# Editing a nanobody against a Desulfobacterales nucleotidyltransferase domain

The target is a nucleotidyltransferase domain-containing protein from Desulfobacterales: MRQPINTKKLIEKIEKFANDISSEKGPFILFGLFQREKLINSWDLVICASWLKLHDFNVLKYIENKLRYYIEEDERLSIGRLVTISQDNPWISEVLAIPKNKKGITELRNSELFGHNMRQAFIIKSQ

The starting nanobody, numbered sequentially rather than by an antibody scheme, is: DVQLQASGGGSVQAGGSLRLSCVASQNIFTGGEAGWYRQVPGSQRERVALIRLYSTSYAGSVEGRFTISRDNAKNSIYLQMNNLKPEDSAVYYCRADNFNSYWGQGTQVTVSS

Folding the sequences together gives this model.
Amino acid sequence: MRQPINTKKLIEKIEKFANDISSEKGPFILFGLFQREKLINSWDLVICASWLKLHDFNVLKYIENKLRYYIEEDERLSIGRLVTISQDNPWISEVLAIPKNKKGITELRNSELFGHNMRQAFIIKSQ
Amino acid sequence: DVQLQASGGGSVQAGGSLRLSCVASQNIFTGGEAGWYRQVPGSQRERVALIRLYSTSYAGSVEGRFTISRDNAKNSIYLQMNNLKPEDSAVYYCRADNFNSYWGQGTQVTVSS
């Protein structure tokens, strides 16, 4: 994770991935990349969808395997975890209350989300 | 409610090998961060090995000798420990982290000269 990566290009690739998965499986309630303050150059890919049961091995394995084909090797090293959140979790309401960017992806900096301080976040899909 | 159970510890002579296993009561390891930690009495618990979505990392003292692996179908992670040394003697704990942290109860590893 010490190698420079182009975050803008990564986000574009992850958005394409989100669109393709959404077309195949259904809409996301939340889909985004989140970097906790303590994790330098490492992203959590956070996902919430009604079609995704919490801890569903088969769906998570499918997502993990398919994601590999959308991003380069050094970009893959920068994504540390695939995190699923139940739509009933109060944190989902917290994130969905954030005003949406009129052109799509919302970027946040130095924000508290999910009970953690986030250095940076990109909300790619919401609602 | 997720429970982790570590096993595979025991006594072995220096130079020997052991394989630790950690089984979760439900699928928590897929996509998440997980690892092995160890502790000797009177010391802080130290990270030994970590497995993430696409990468692994190790404490310098065990790199090249220990290998972490994950078997998502069995809800398990493992620690293969080769070329064991007396300083590797400790209680080994597994941990899973997917926004919530879960710890196993630990398994004793004792390496004799």

Nothing here is measured in the lab: structures and effects alike are computed predictions.

1. The N27→F + G31→S + L53→V mutant is predicted to bind the target far less avidly than the starting design, which remains the incumbent. In the nanobody's CDR1, N27 hydrogen-bonds with target H55, and G31 pairs backbone to backbone with target L82. In CDR2, L53 pairs likewise with target G80 while resting against E64, I79, R81 and L82. The variant cannot be placed reliably. A new side chain at 31 or a β-branch at 53 could disturb that pairing, but no edit can be blamed alone.

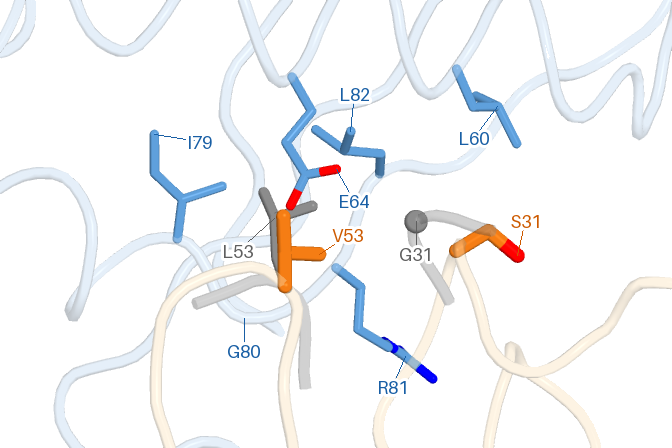
L53→V and G31→S near target L60, E64, G80 and L82, with old side chains gray, new ones orange and target residues blue. The close-ups each come from a single predicted structure, whose polar contacts are dashed; the discussion ignores those that don't recur across predictions.

2. With N27→H + Y54→N + F99→Q, affinity for the target is expected to decrease. In the incumbent, Y54 of CDR2 lies against the target's helical residues E64, L67, R68 and R76, while F99 of CDR3 occupies a largely hydrophobic patch including target V83, I85, W91 and F114. Trading both rings for small amides plausibly sacrifices buried surface, though the edits are not separated and the variant's position is uncertain.

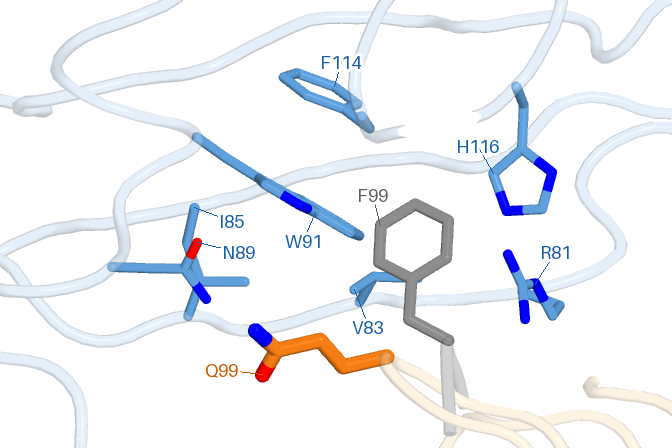
F99→Q among target V83, I85, W91, F114 and H116.

3. The computed binding call for E33→Q is a large loss. The nanobody's E33, in CDR1, sits against target R81. Glutamine keeps nearly the same shape without the negative charge, and no dependable complex emerges. I infer that, in this design, an acid beside that arginine matters.

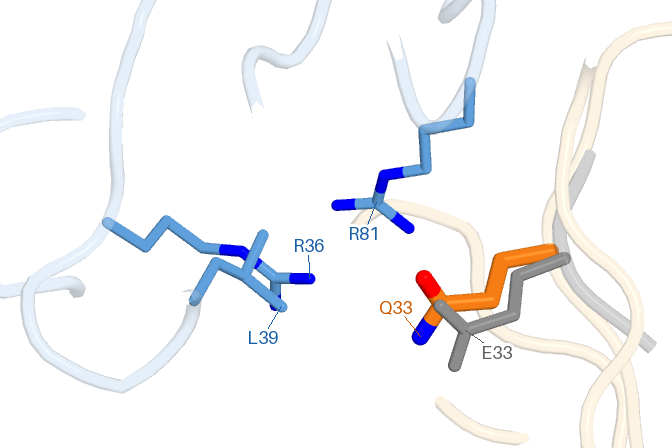
E33→Q beside target R36, L39 and R81.

4. The modelled interaction made by the Y54→R variant loses a great deal of strength against the incumbent. The tyrosine hydrogen-bonds to the backbone of target E64 and lays its ring along L67, R68 and R76. Arginine would remove the ring and bring positive charge close to the target's arginines. Either could hurt, but there is no trustworthy structure to tell them apart.

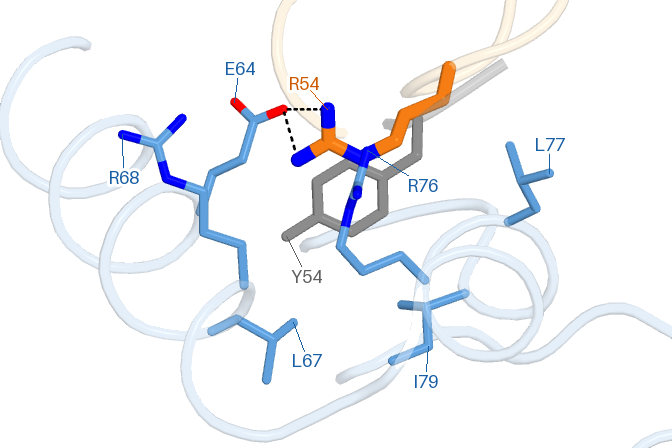
Y54→R near target E64, L67, R68 and R76.

5. The T30→I mutant is expected to bind about as well as the incumbent. Threonine at this CDR1 position touches F57 and L60 on a target helix, and isoleucine touches the same residues. The extra hydrophobicity finds no new partner and brings no evident benefit, so T30 stays.

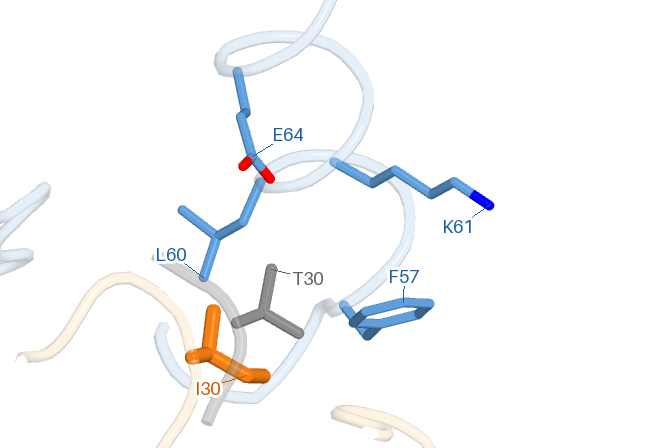
T30→I facing target F57, L60, K61 and E64.

6. In the event of L53→E, predicted affinity falls sharply. The leucine fits between the target's helical E64 and the stretch from I79 to L82, with its backbone bonded to G80. The variant has no well-defined binding mode. A carboxylate here would probably be partly buried and close to target E64, costs that nearby R81 apparently cannot offset.

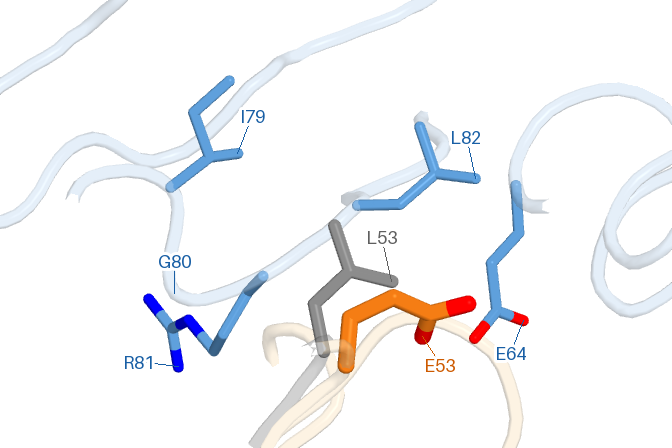
L53→E laid onto the earlier design's pose, with target E64, I79, G80, R81 and L82.

7. For Y54→F, the computed call is a loss. The phenylalanine ring still lies against target E64, L67, R68 and R76, but without a hydroxyl it cannot hydrogen-bond to the E64 backbone. This clean comparison suggests that the hydroxyl contributes in its own right. The loss is milder than with arginine, so the ring probably counts too.

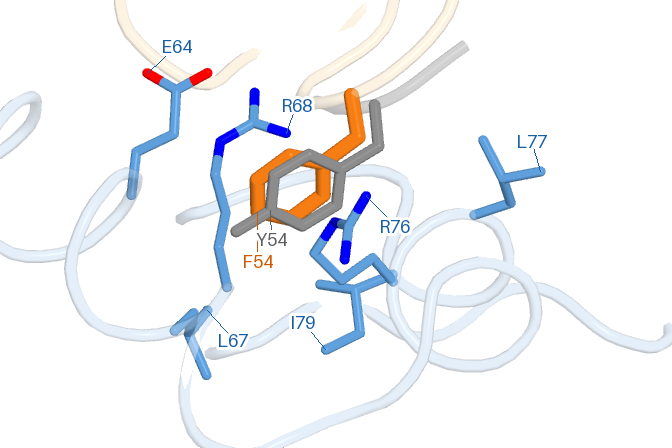
Y54→F alongside target E64, L67, R68 and R76.

8. The modelled interaction of the N27→Y variant roughly keeps the incumbent's strength. Tyrosine stays in contact with target H55 and F57 but gives up the asparagine's hydrogen bonds with H55. Either those bonds are worth little or the larger ring compensates for them. The edit is not carried forward.

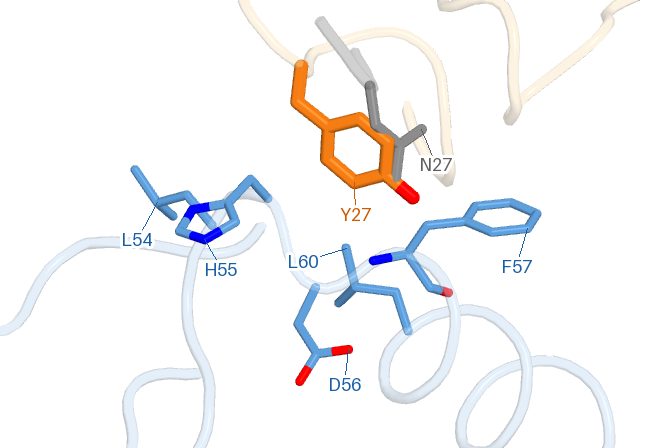
N27→Y next to target H55, D56 and F57.

9. The G32→A mutant is predicted to bind more avidly than the incumbent, and takes its place. The CDR1 glycine only grazes target R81 and L82, and alanine only grazes R81. Elsewhere, the nanobody's R52 loses its hydrogen bond to target S42, so the contacts do not explain the gain. Alanine restricts the backbone more than glycine does and may steady the loop.

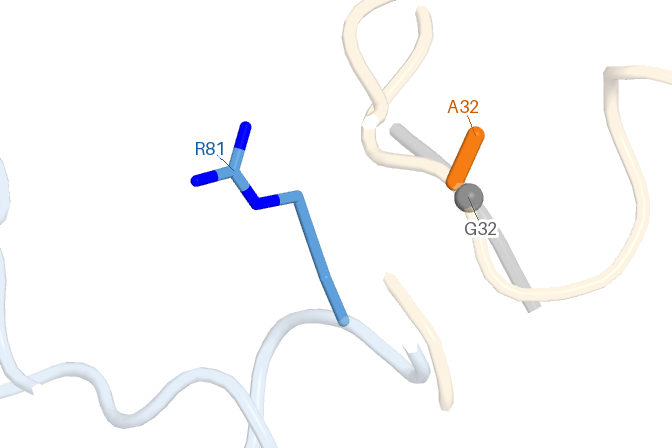
G32→A beside target R81.

10. With D97→E, affinity is expected to increase, and the edit joins A32 in the incumbent. The longer CDR3 acid keeps the salt bridges to target R36 and R81, although its backbone no longer bonds to R81. The nanobody's E33 now forms a salt bridge with R81 as well, and its F99 trades contact with target I85 for D44 and M118. The benefit may come from a better arrangement of charges around the arginines.

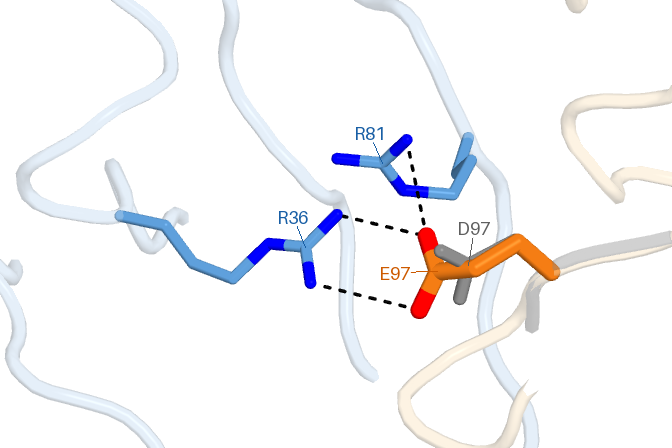
D97→E with target R36 and R81.

11. The computed binding call for T30→H + E33→Q + F99→L is a gain, and all three edits are carried forward. H30 keeps target F57 and L60, reaches K61 and hydrogen-bonds to E64. L99 settles on target V83, I85 and W91, giving up the phenylalanine's broader footprint and a backbone hydrogen bond to H116. Q33 still touches target R81, but the salt bridges from nanobody positions 33 and 97 are gone. Meanwhile, the nanobody's N98 gains hydrogen bonds from its backbone to target R36 and from its side chain to the L82 backbone. So E33→Q, very costly in the starting design, is tolerated in this company, which does not show that it helps.

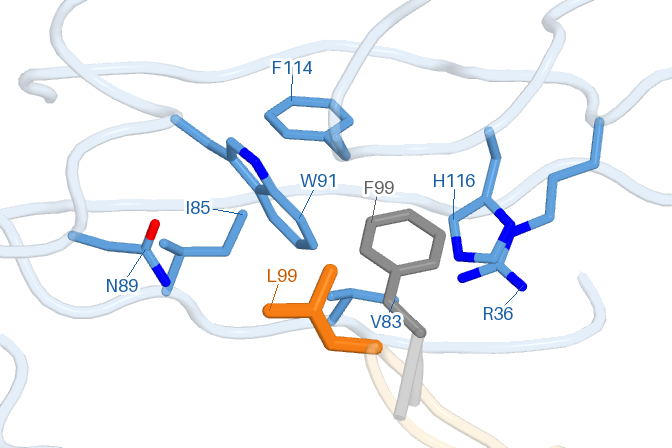
F99→L among target V83, I85, W91, F114 and H116.

12. The predicted interaction of the L99→F variant is far weaker than the incumbent's. The restored ring keeps target V83 and W91 and reaches V46, F114 and H116, but leaves I85. Although the nanobody's N98 gains a backbone bond to target R81, CDR1 suffers: N27 loses its hydrogen bonds with target H55, and H30 comes away from F57. This reversal isolates leucine as the better residue in this background, perhaps because the bulkier ring shifts how the whole nanobody sits.

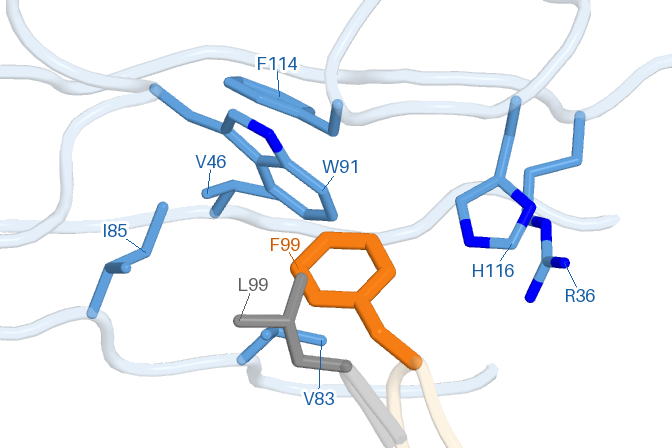
L99→F amid target V46, V83, I85, W91, F114 and H116.

13. The Q33→Y + R52→F + Y54→R mutant is expected to bind far less avidly than the incumbent. Before the edits, Q33 rests on target R81, R52 touches target G80 and again bonds to S42, and Y54 holds the target's E64 backbone. No reliable placement survives them. Y54→R is very damaging alone in the starting design and could suffice here, so we learn little about the two new aromatics.

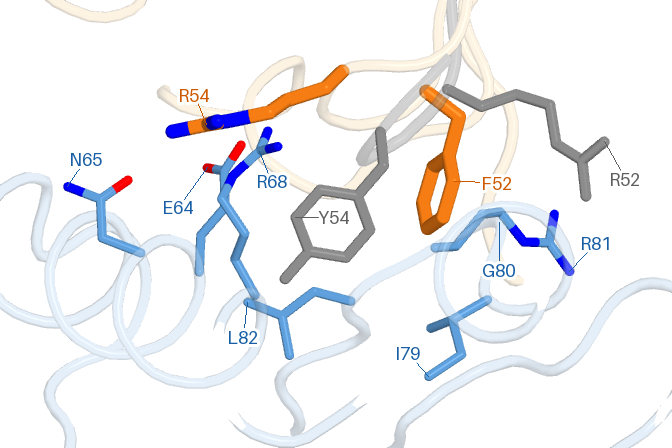
Y54→R and R52→F laid onto the earlier design's pose, near target E64, R68, G80 and R81.

14. In the event of N98→F, predicted affinity drops steeply. The CDR3 asparagine lies against target V83 and bonds to R36 and the backbone of L82. Phenylalanine cannot supply the side-chain bond to that strand and needs considerably more room. Both are plausible costs, though the variant's orientation is too uncertain to inspect.

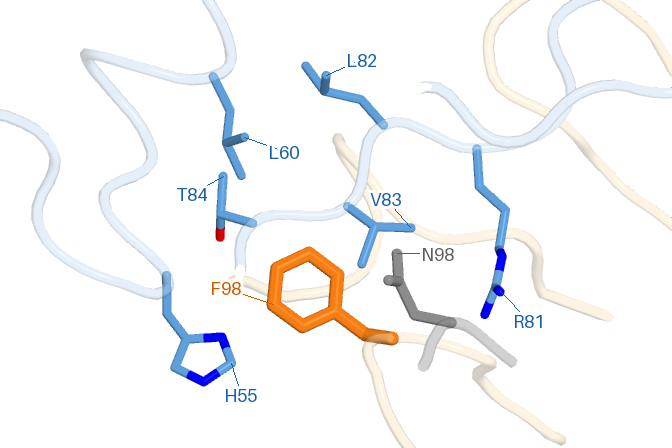
N98→F near target R81, L82, V83 and T84.

15. For Y54→T, the computed call is a large loss. Threonine has a hydroxyl, but is probably too short to deliver it to the backbone of target E64 or to cover L67, R68 and R76 as tyrosine does. No convincing complex is found. Taken with the phenylalanine result, this suggests that the site needs ring and hydroxyl together.

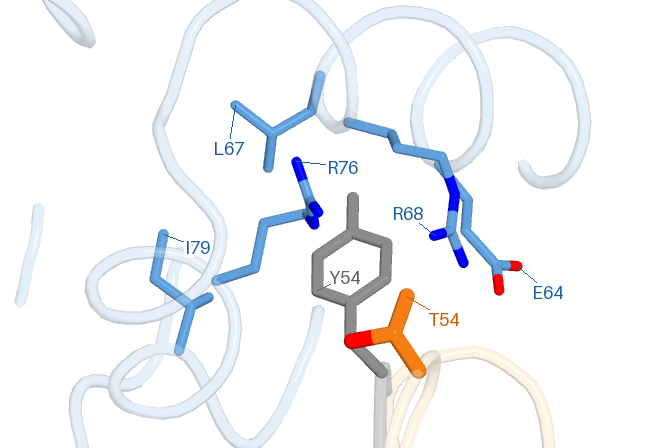
Y54→T laid onto the earlier design's pose, with target E64, L67, R68 and R76.

16. The modelled interaction made by the Q26→A + H30→I + L99→Y variant loses much strength against the incumbent. In CDR1, Q26 only brushes target H55, and alanine has no lasting contact. I30 keeps target F57, L60 and K61 but cannot bond to E64. Y99 spreads across the patch and bonds to target D44, yet leaves I85, while the nanobody's N98 exchanges its bonds to target R36 and L82 for one to R81. The echo of L99→F makes the ring a suspect, but losing H30 may matter too.

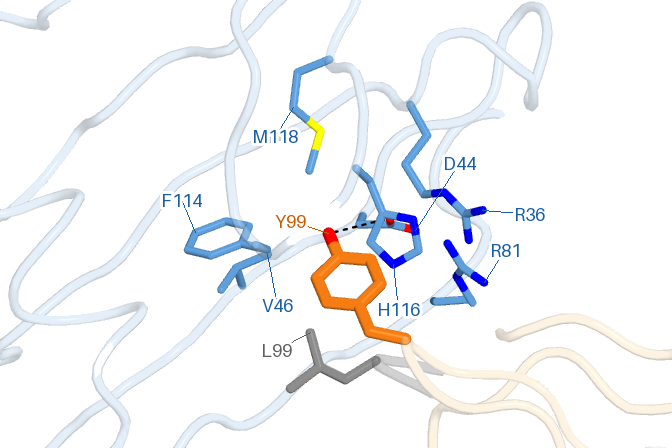
L99→Y near target R36, D44, V46, F114 and H116.

The best design overall is variant 11, which carries T30→H + G32→A + E33→Q + D97→E + F99→L. Its interface is confidently modelled, and it is predicted to bind far better than the starting nanobody: DVQLQASGGGSVQAGGSLRLSCVASQNIFHGAQAGWYRQVPGSQRERVALIRLYSTSYAGSVEGRFTISRDNAKNSIYLQMNNLKPEDSAVYYCRAENLNSYWGQGTQVTVSS

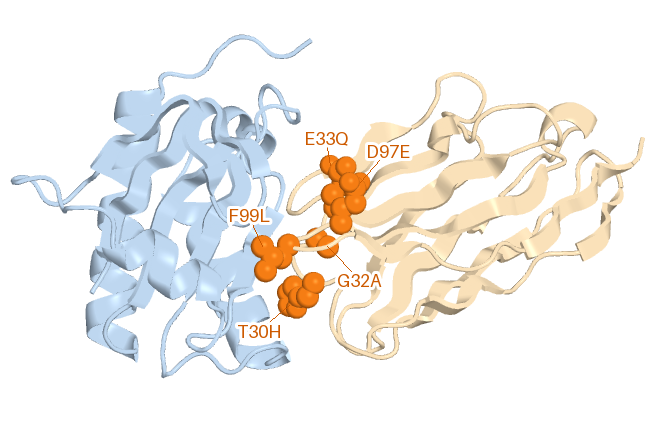
The whole final complex, with the target pale blue, the nanobody pale orange and side chains that differ from the start as orange spheres.

The predictions favor a binder that hydrogen-bonds to the target's backbone at G80 and L82 while covering the neighboring helix and hydrophobic patch. Nanobody G31, L53 and N98 supply those bonds. Position 53 appears to suit a nonpolar side chain and 98 a compact amide, while G31 is never edited alone. Against the helical surface, the binder's Y54 outperforms every replacement tried, apparently through both ring and hydroxyl. Its H30 adds a bond to target E64, though that contribution is not isolated.

On target V83, I85 and W91, the predictions for the improved design favor leucine at binder position 99, even though aromatic rings touch more of the target. They also favor alanine over glycine at 32 and glutamate over aspartate at 97, while 27 accepts asparagine or tyrosine in the starting design. The binder edits to avoid are an acid at 53, replacement of Y54, a bulky ring at 98 or 99, and removal of the charge at 33 without the accompanying edits.